The binder covered a mostly helical surface of 4-carboxymuconolactone decarboxylase from Methanosarcinales, where hydrophobic side chains lay among many glutamates and an occasional arginine. The binder was a nanobody, and residues are numbered sequentially along each chain, not by an antibody scheme.

Target sequence: MKKFSDALTSFIEKYPEVWEAHEKTGNLIHTSGPLDKKTCHLIQLGMAASAQLHGAVRSHVTQAFEAGATPEEIYHTVLLTLNTVGFPKMIMTYSWVRELLERLENEEH

Starting nanobody: QVQLQESGGGSVQAGGSLRLSCVASGSGSPPVRMDWYRQAPGKQRELVAGIYLSGYARYGDFVKGRFTISRDNAKNTVYLQMDSLKPEDTAVYYCAALVVLDDYDYYIYWGHGTQVTVSS

The two are predicted to dock like this:
Amino acid sequence: MKKFSDALTSFIEKYPEVWEAHEKTGNLIHTSGPLDKKTCHLIQLGMAASAQLHGAVRSHVTQAFEAGATPEEIYHTVLLTLNTVGFPKMIMTYSWVRELLERLENEEH
Amino acid sequence: QVQLQESGGGSVQAGGSLRLSCVASGSGSPPVRMDWYRQAPGKQRELVAGIYLSGYARYGDFVKGRFTISRDNAKNTVYLQMDSLKPEDTAVYYCAALVVLDDYDYYIYWGHGTQVTVSS
């Protein structure tokens, strides 16, 4: 089966105008207040962890890293979820983040 | 990883035409959307036109039917046909590509830009 089963690609192709509106909304949210891009993505990482949304966790880790977040800041954000959402959700998020950060750090070299 | 190469920029007199091209390389799958932006000195970057894999295209308000975006998915290439050019269209034109990554992630890659100059 082709990789065309990627949910995001399929959604964007089927509903491009909804995607446009969603993307514009996201840009406005990130620019409508005083928090910088790094801080916004670290907060959204915590929200994604709480909801156990694997794709959102990866997206916000990547965007936080590109906005200058260090691996230490990203791991600390994951740790902060422990006493809010519980150890099982925290450790699952930790495993996703570790795998992704190892890949991103290697690509920078 | 993904690299974008713009071409087709240059100088033209008002009323003339130019055709910009942008080739995306290094992508495993075609970019789901390819856009042209422009930036004149002292101004913010603004959307000129964009086109999705599906063929859905949208344009900045200032275009007013003068430009046409198209893409060749087999070549991962986007084109911008610019007709009835005005001096106000003078800017650096940038290609951008929205690439869906594995694991439902996406990223937007940018080219280095090509200069378009329209003289009176």
């Amino acid at each position: 089966m082709k990789k065309f089963s990627d949910a995001l690609t399929s959604f964007i192709e089927k509903y491009p105008e909804v995607w446009e509106a969603h993307e514009k909304t996201g840009n406005l949210i990130h620019t409508s207040g005083p928090l910088d891009k790094k801080t916004c993505h670290l907060i959204q990482l915590g929200m994604a962890a709480s909801a156990q949304l694997h794709g959102a966790v990866r997206s916000h880790v990547t965007q936080a890293f590109e906005a200058g977040a260090t691996p230490e800041e990203i791991y600390h954000t994951v740790l902060l979820t422990l006493n809010t959402v519980g150890f099982p959700k925290m450790i699952m998020t930790y495993s996703w983040v570790r795998e992704l950060l190892e890949r991103l750090e290697n690509e920078e070299h | 990883q993904v690299q974008l190469q713009e071409s087709g920029g240059g100088s033209v007199q008002a009323g003339g035409s130019l055709r910009l091209s942008c080739v995306a390389s290094g992508s495993g799958s075609p970019p789901v959307r390819m856009d042209w932006y422009r930036q004149a000195p002292g101004k913010q970057r603004e959307l000129v036109a964009g086109i999705y894999l599906s063929g859905y295209a949208r344009y900045g308000d200032f275009v007013k039917g003068r430009f046409t975006i198209s893409r060749d998915n087999a070549k991962n290439t986007v084109y911008l046909q610019m007709d009835s050019l005005k001096p106000e269209d003078t800017a650096v034109y940038y290609c951008a590509a929205l690439v869906v990554l594995d694991d439902y992630d996406y990223y937007i890659y940018w080219g280095h830009g090509t200069q378009v100059t329209v003289s009176s």

Every structure and outcome here was computed, and no affinity was measured.

In the starting model, binder Arg33 in CDR1 formed salt bridges with target Glu20 and Glu23. CDR2 lay along the target helix from Ile12 to Glu20, while CDR3 reached from target Leu8 and Trp19 across to Arg58, Ser59 and Glu66. Each step made one swap in the running best and was compared with it.

## Step 1: R33M

With R33M, predicted binding suffered badly. Methionine had no charge to replace the salt bridges from binder Arg33 to target Glu20 and Glu23, and the nanobody could no longer be placed reliably on the target. This suggested that the charge pairing helped anchor the complex. Arg33 stayed.

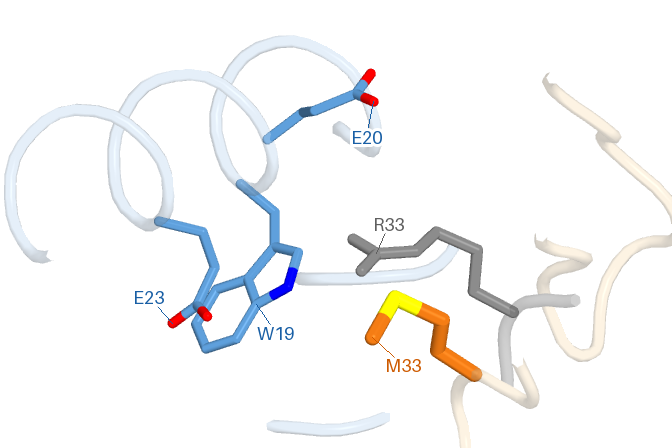
R33M beside target Trp19, Glu20 and Glu23, with the old side chain in gray, the new one in orange and target residues in blue. Only one of the repeated predictions is pictured each time, with dashes for its possible hydrogen bonds; the text goes by what most predictions agree on, which may be fewer bonds.

## Step 2: L53P

For L53P, the predicted outcome was a loss of affinity. Binder Leu53 had rested against target Glu13, and the proline variant had no trustworthy binding pose. Proline restricts the backbone and lacks an amide hydrogen, so it may have distorted CDR2. The swap was dropped.

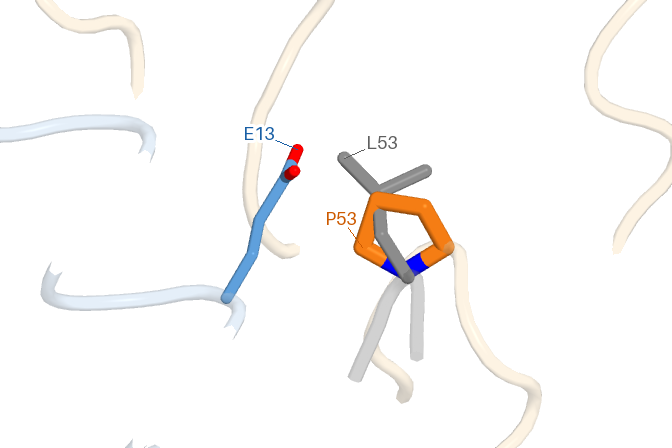
L53P beside target Glu13.

## Step 3: V32P

Checked in silico, V32P looked like a wash. Proline in CDR1 lay against target Ile12, as valine had. Elsewhere, binder Asp103 gained contact with target Phe4, while binder Asp105 lost some of its hold on target Arg58 and Ser59, and binder Tyr106 left target Leu8. These shifts brought no net benefit, and Val32 remained.

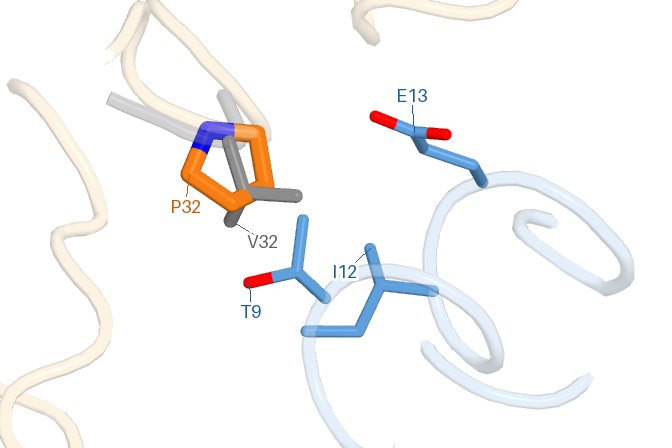
V32P with target Thr9, Ile12 and Glu13.

## Step 4: D105F

Carrying D105F, the binder was predicted to bind better than the running best. Asp105 in CDR3 had made a salt bridge with target Arg58 and a hydrogen bond to the backbone of target Ser59. Phenylalanine gave up those bonds and packed against both residues, perhaps because an aromatic ring suits arginine's flat face. Binder Asp103 also gained a hydrogen bond to the backbone of target Ala7, though it neared the like charge of target Asp6. D105F was carried forward.

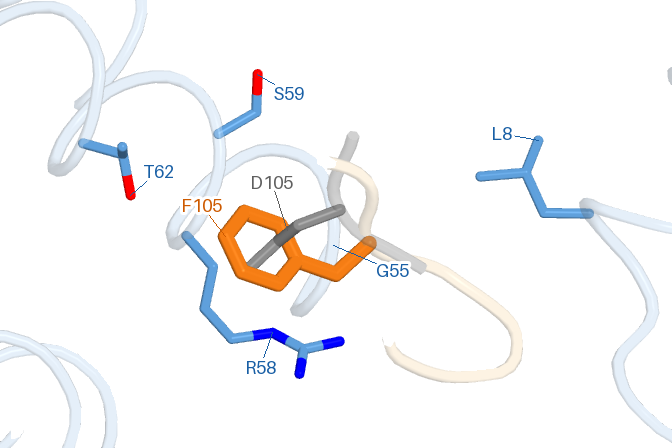
D105F with target Arg58, Ser59 and Thr62.

## Step 5: L98F

Compared with the running best, L98F produced looser modelled binding. Leu98 in CDR3 had leaned on target Trp19, whereas phenylalanine found no stable partner. Binder Arg33 lost its salt bridge to target Glu23, and binder Tyr106 lost target Leu8. New CDR3 contacts with target Glu23, Gly55 and Thr62 apparently did not compensate, and leucine was kept.

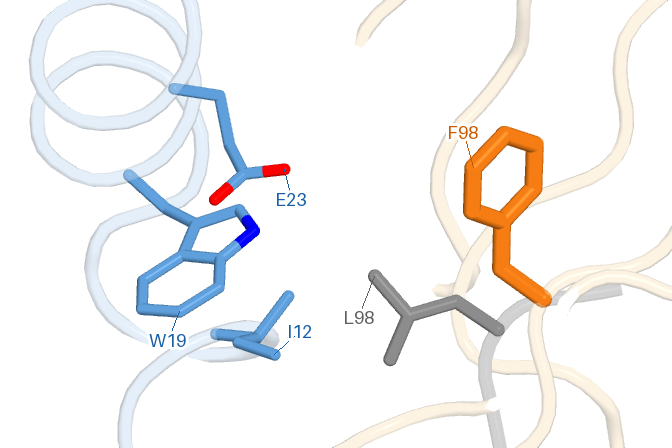
L98F with target Ile12, Trp19 and Glu23.

## Step 6: L53F

With L53F, predicted binding was essentially unaffected. Binder Leu53 only grazed target Glu13 in the running best. Phenylalanine reached target Phe4 instead, and binder Phe105 picked up target Thr62. The added packing brought no evident advantage, so the swap was not adopted.

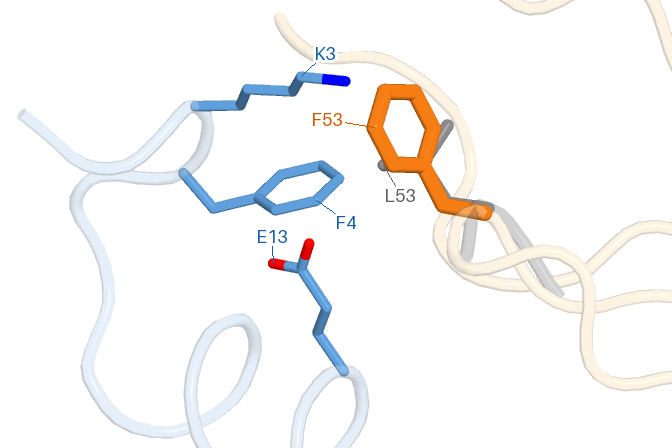
L53F with target Lys3, Phe4 and Glu13.

## Step 7: Y107R

For Y107R, the predicted outcome was a gain of affinity. Tyr107 in CDR3 had lain against target Thr62 and Glu66, hydrogen bonding to the latter. Arginine kept the Thr62 contact and formed salt bridges with target Glu66 and Glu107. A long, positive side chain probably matched this acidic patch better than a neutral ring. Y107R joined D105F in the running best.

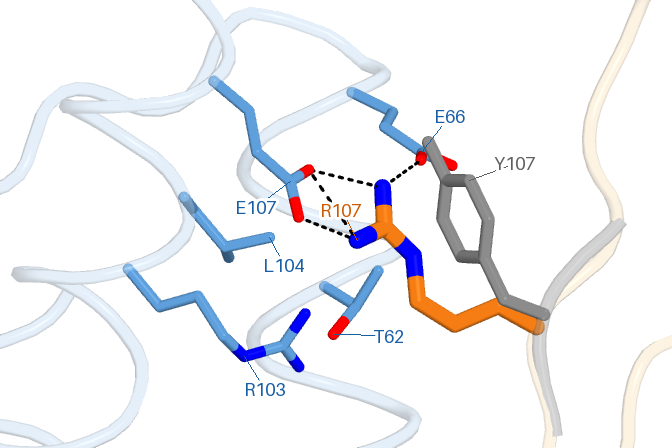
Y107R with target Thr62, Glu66 and Glu107.

## Step 8: S54N

In silico, S54N looked about level with the running best. Ser54 in CDR2 had scarcely reached target Glu13, and asparagine made a hydrogen bond to that residue's backbone. Such a bond may do little more than replace one to water. Serine stayed.

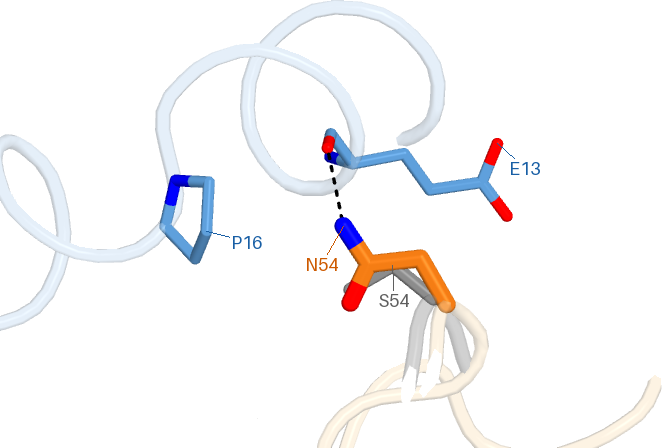
S54N with target Glu13 and Pro16.

## Step 9: R107N

Carrying R107N, the binder was impaired in predicted binding. Asparagine hydrogen bonded to target Glu66 but lost arginine's salt bridges to target Glu66 and Glu107 and its packing on Thr62. As with tyrosine, a neutral hydrogen bond seemed a poor substitute for charge and reach. Binder Arg107 was retained.

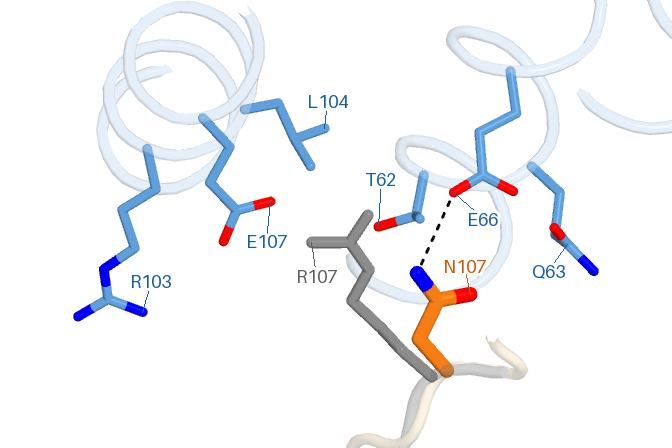
R107N with target Thr62, Glu66 and Glu107.

## Step 10: S54G

S54G produced computed binding equivalent to that of the running best. Removing the binder's serine side chain ended its faint contact with target Glu13 at no apparent cost, suggesting that the contact contributed little. The running best did not change.

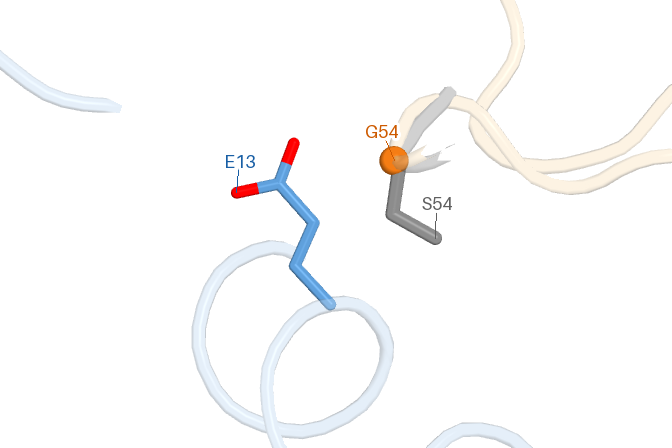
S54G beside target Glu13.

## Step 11: L98F with Arg107 present

When L98F was tried on the design carrying Arg107, predicted binding suffered again. This time phenylalanine did pack against target Trp19, and binder Tyr104 gained target Gly55. However, binder Asp103 lost its packing on target Asp6 and its backbone hydrogen bond with target Leu8. Binder Tyr106 came away from Leu8 in both attempts, so the larger ring may have displaced its CDR3 neighbours. Leu98 stayed.

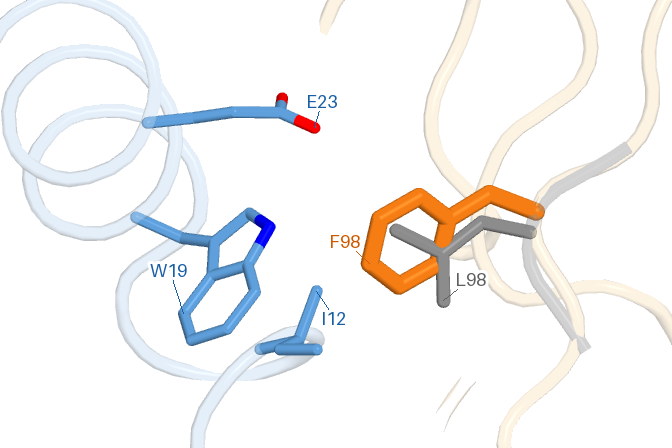
L98F beside target Ile12, Trp19 and Glu23.

## Step 12: S54R

For S54R, the prediction was no real change in affinity. Arginine turned binder Ser54's glancing contact with target Glu13 into a salt bridge, yet fared like asparagine and glycine. The cost of ordering and desolvating a flexible side chain may have cancelled the attraction. The swap was set aside.

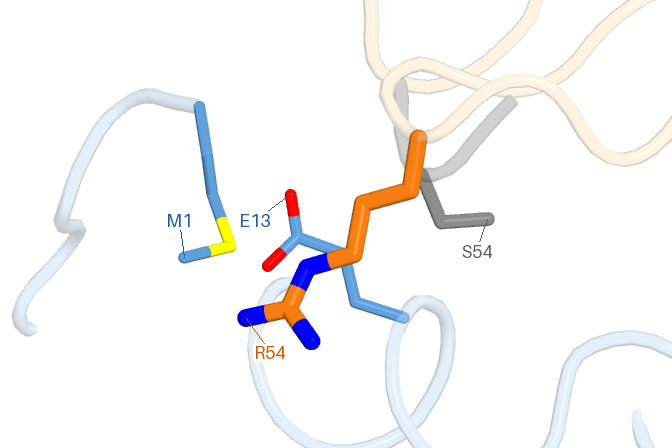
S54R with target Met1 and Glu13.

## Step 13: Y52M

Checked in silico, Y52M looked like a downgrade. Tyr52 in CDR2 had covered target Ile12, Pro16, Trp19 and Glu20 and hydrogen bonded to Glu20. Methionine held only Ile12 and Pro16. Binder Arg33 also lost target Glu20, binder Tyr56 lost target Glu17, and binder Asp103 stopped packing on target Asp6. A new hydrogen bond from the backbone of binder Ser54 to target Glu13 apparently could not offset this, and Tyr52 was kept.

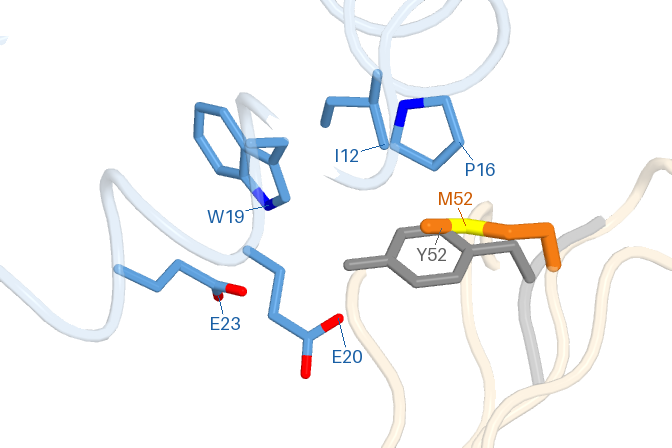
Y52M with target Ile12, Pro16, Trp19 and Glu20.

## Step 14: Y104Q

Carrying Y104Q, the binder improved on the running best in predicted binding. Tyr104 in CDR3 had only brushed target Ala7, Leu8 and Gly55. Glutamine made a hydrogen bond to the Gly55 backbone, although binder Asp103 lost its backbone bond with target Leu8. Glycine leaves its backbone accessible, which may have suited a slim polar side chain better than a loosely seated ring. Y104Q was carried forward.

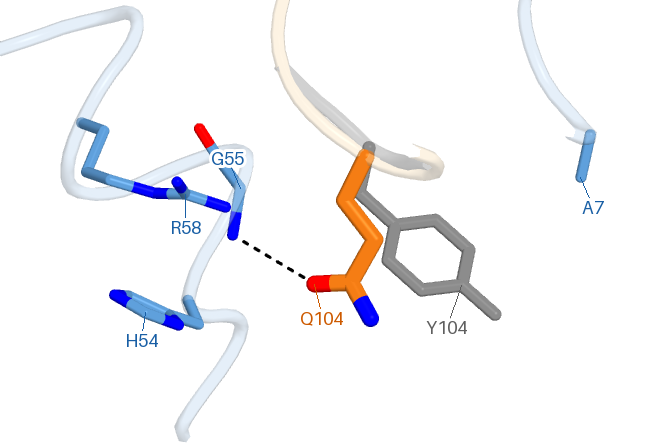
Y104Q with target Ala7, His54, Gly55 and Arg58.

## Step 15: Y52R

Against the running best, Y52R produced looser predicted binding. Arginine kept target Pro16 and formed a salt bridge with target Glu13, but gave up tyrosine's contacts with Ile12, Trp19 and Glu20. Binder Arg33 again lost target Glu20, and binder Tyr56 left target Pro16 and Glu17. Both replacements suggested that Tyr52 also steadied its neighbours, and it stayed.

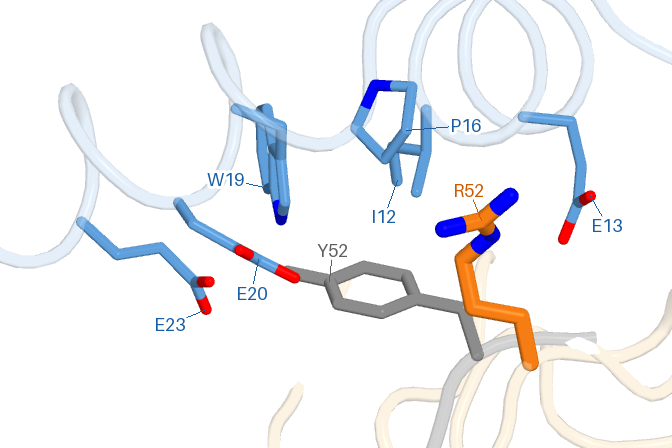
Y52R with target Glu13, Pro16, Trp19 and Glu20.

## Step 16: D102E

With D102E, predicted binding fell sharply. Asp102 in CDR3 had formed a salt bridge with target Arg58, and glutamate kept it while adding target Arg103. Binder Asp103 turned from target Asp6 to target Arg58 and lost its hydrogen bond to the Ala7 backbone, while binder Tyr52 stopped packing on target Glu20. The extra methylene may have shifted the loop, but the contacts did not explain so large a loss. The swap was dropped.

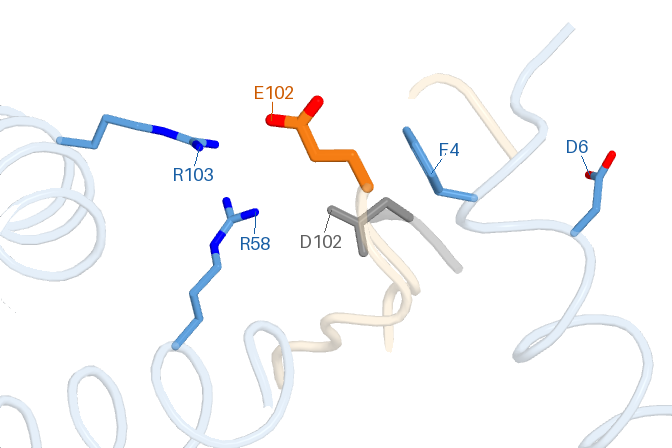
D102E with target Phe4, Asp6, Arg58 and Arg103.

## The final design and the target's preferences

The overall best design was D105F+Y107R+Y104Q, predicted to bind far better than the start, with a confidently modelled interface.

Final sequence: QVQLQESGGGSVQAGGSLRLSCVASGSGSPPVRMDWYRQAPGKQRELVAGIYLSGYARYGDFVKGRFTISRDNAKNTVYLQMDSLKPEDTAVYYCAALVVLDDQFYRIYWGHGTQVTVSS

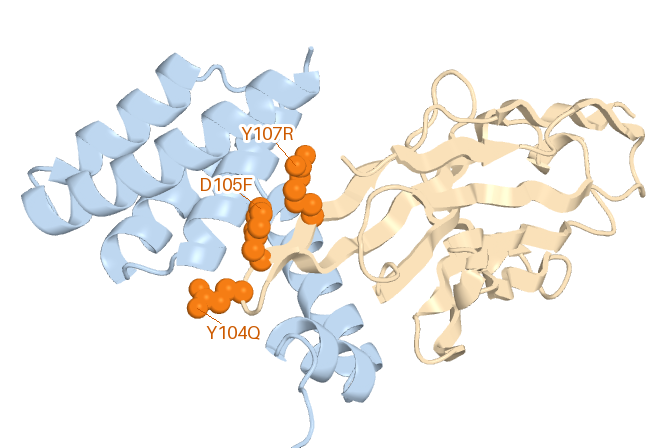
The final complex, with the target in pale blue, the binder in pale orange and the side chains changed from the start as orange spheres.

The predictions favored arginine at binder positions 33 and 107, facing the target's Glu20 and Glu23 patch and its Glu66 and Glu107 patch, respectively. They favored tyrosine at binder position 52, combining broad packing with a hydrogen bond to target Glu20. In CDR3, they preferred leucine at 98 against target Trp19, the short aspartate at 102 and an aromatic ring at 105 beside target Arg58, and glutamine at 104 for the backbone of target Gly55.

In the binder, the predictions argued against neutral side chains at 33 or 107, losing the ring at 52, proline at 53, phenylalanine at 98 and a longer acid at 102. Position 54 was indifferent to every swap tried, even one that added a salt bridge. A new contact was therefore a poor guide by itself, and the favored swaps suited their local patch while leaving the contacts of binder Arg33 and Tyr52 intact.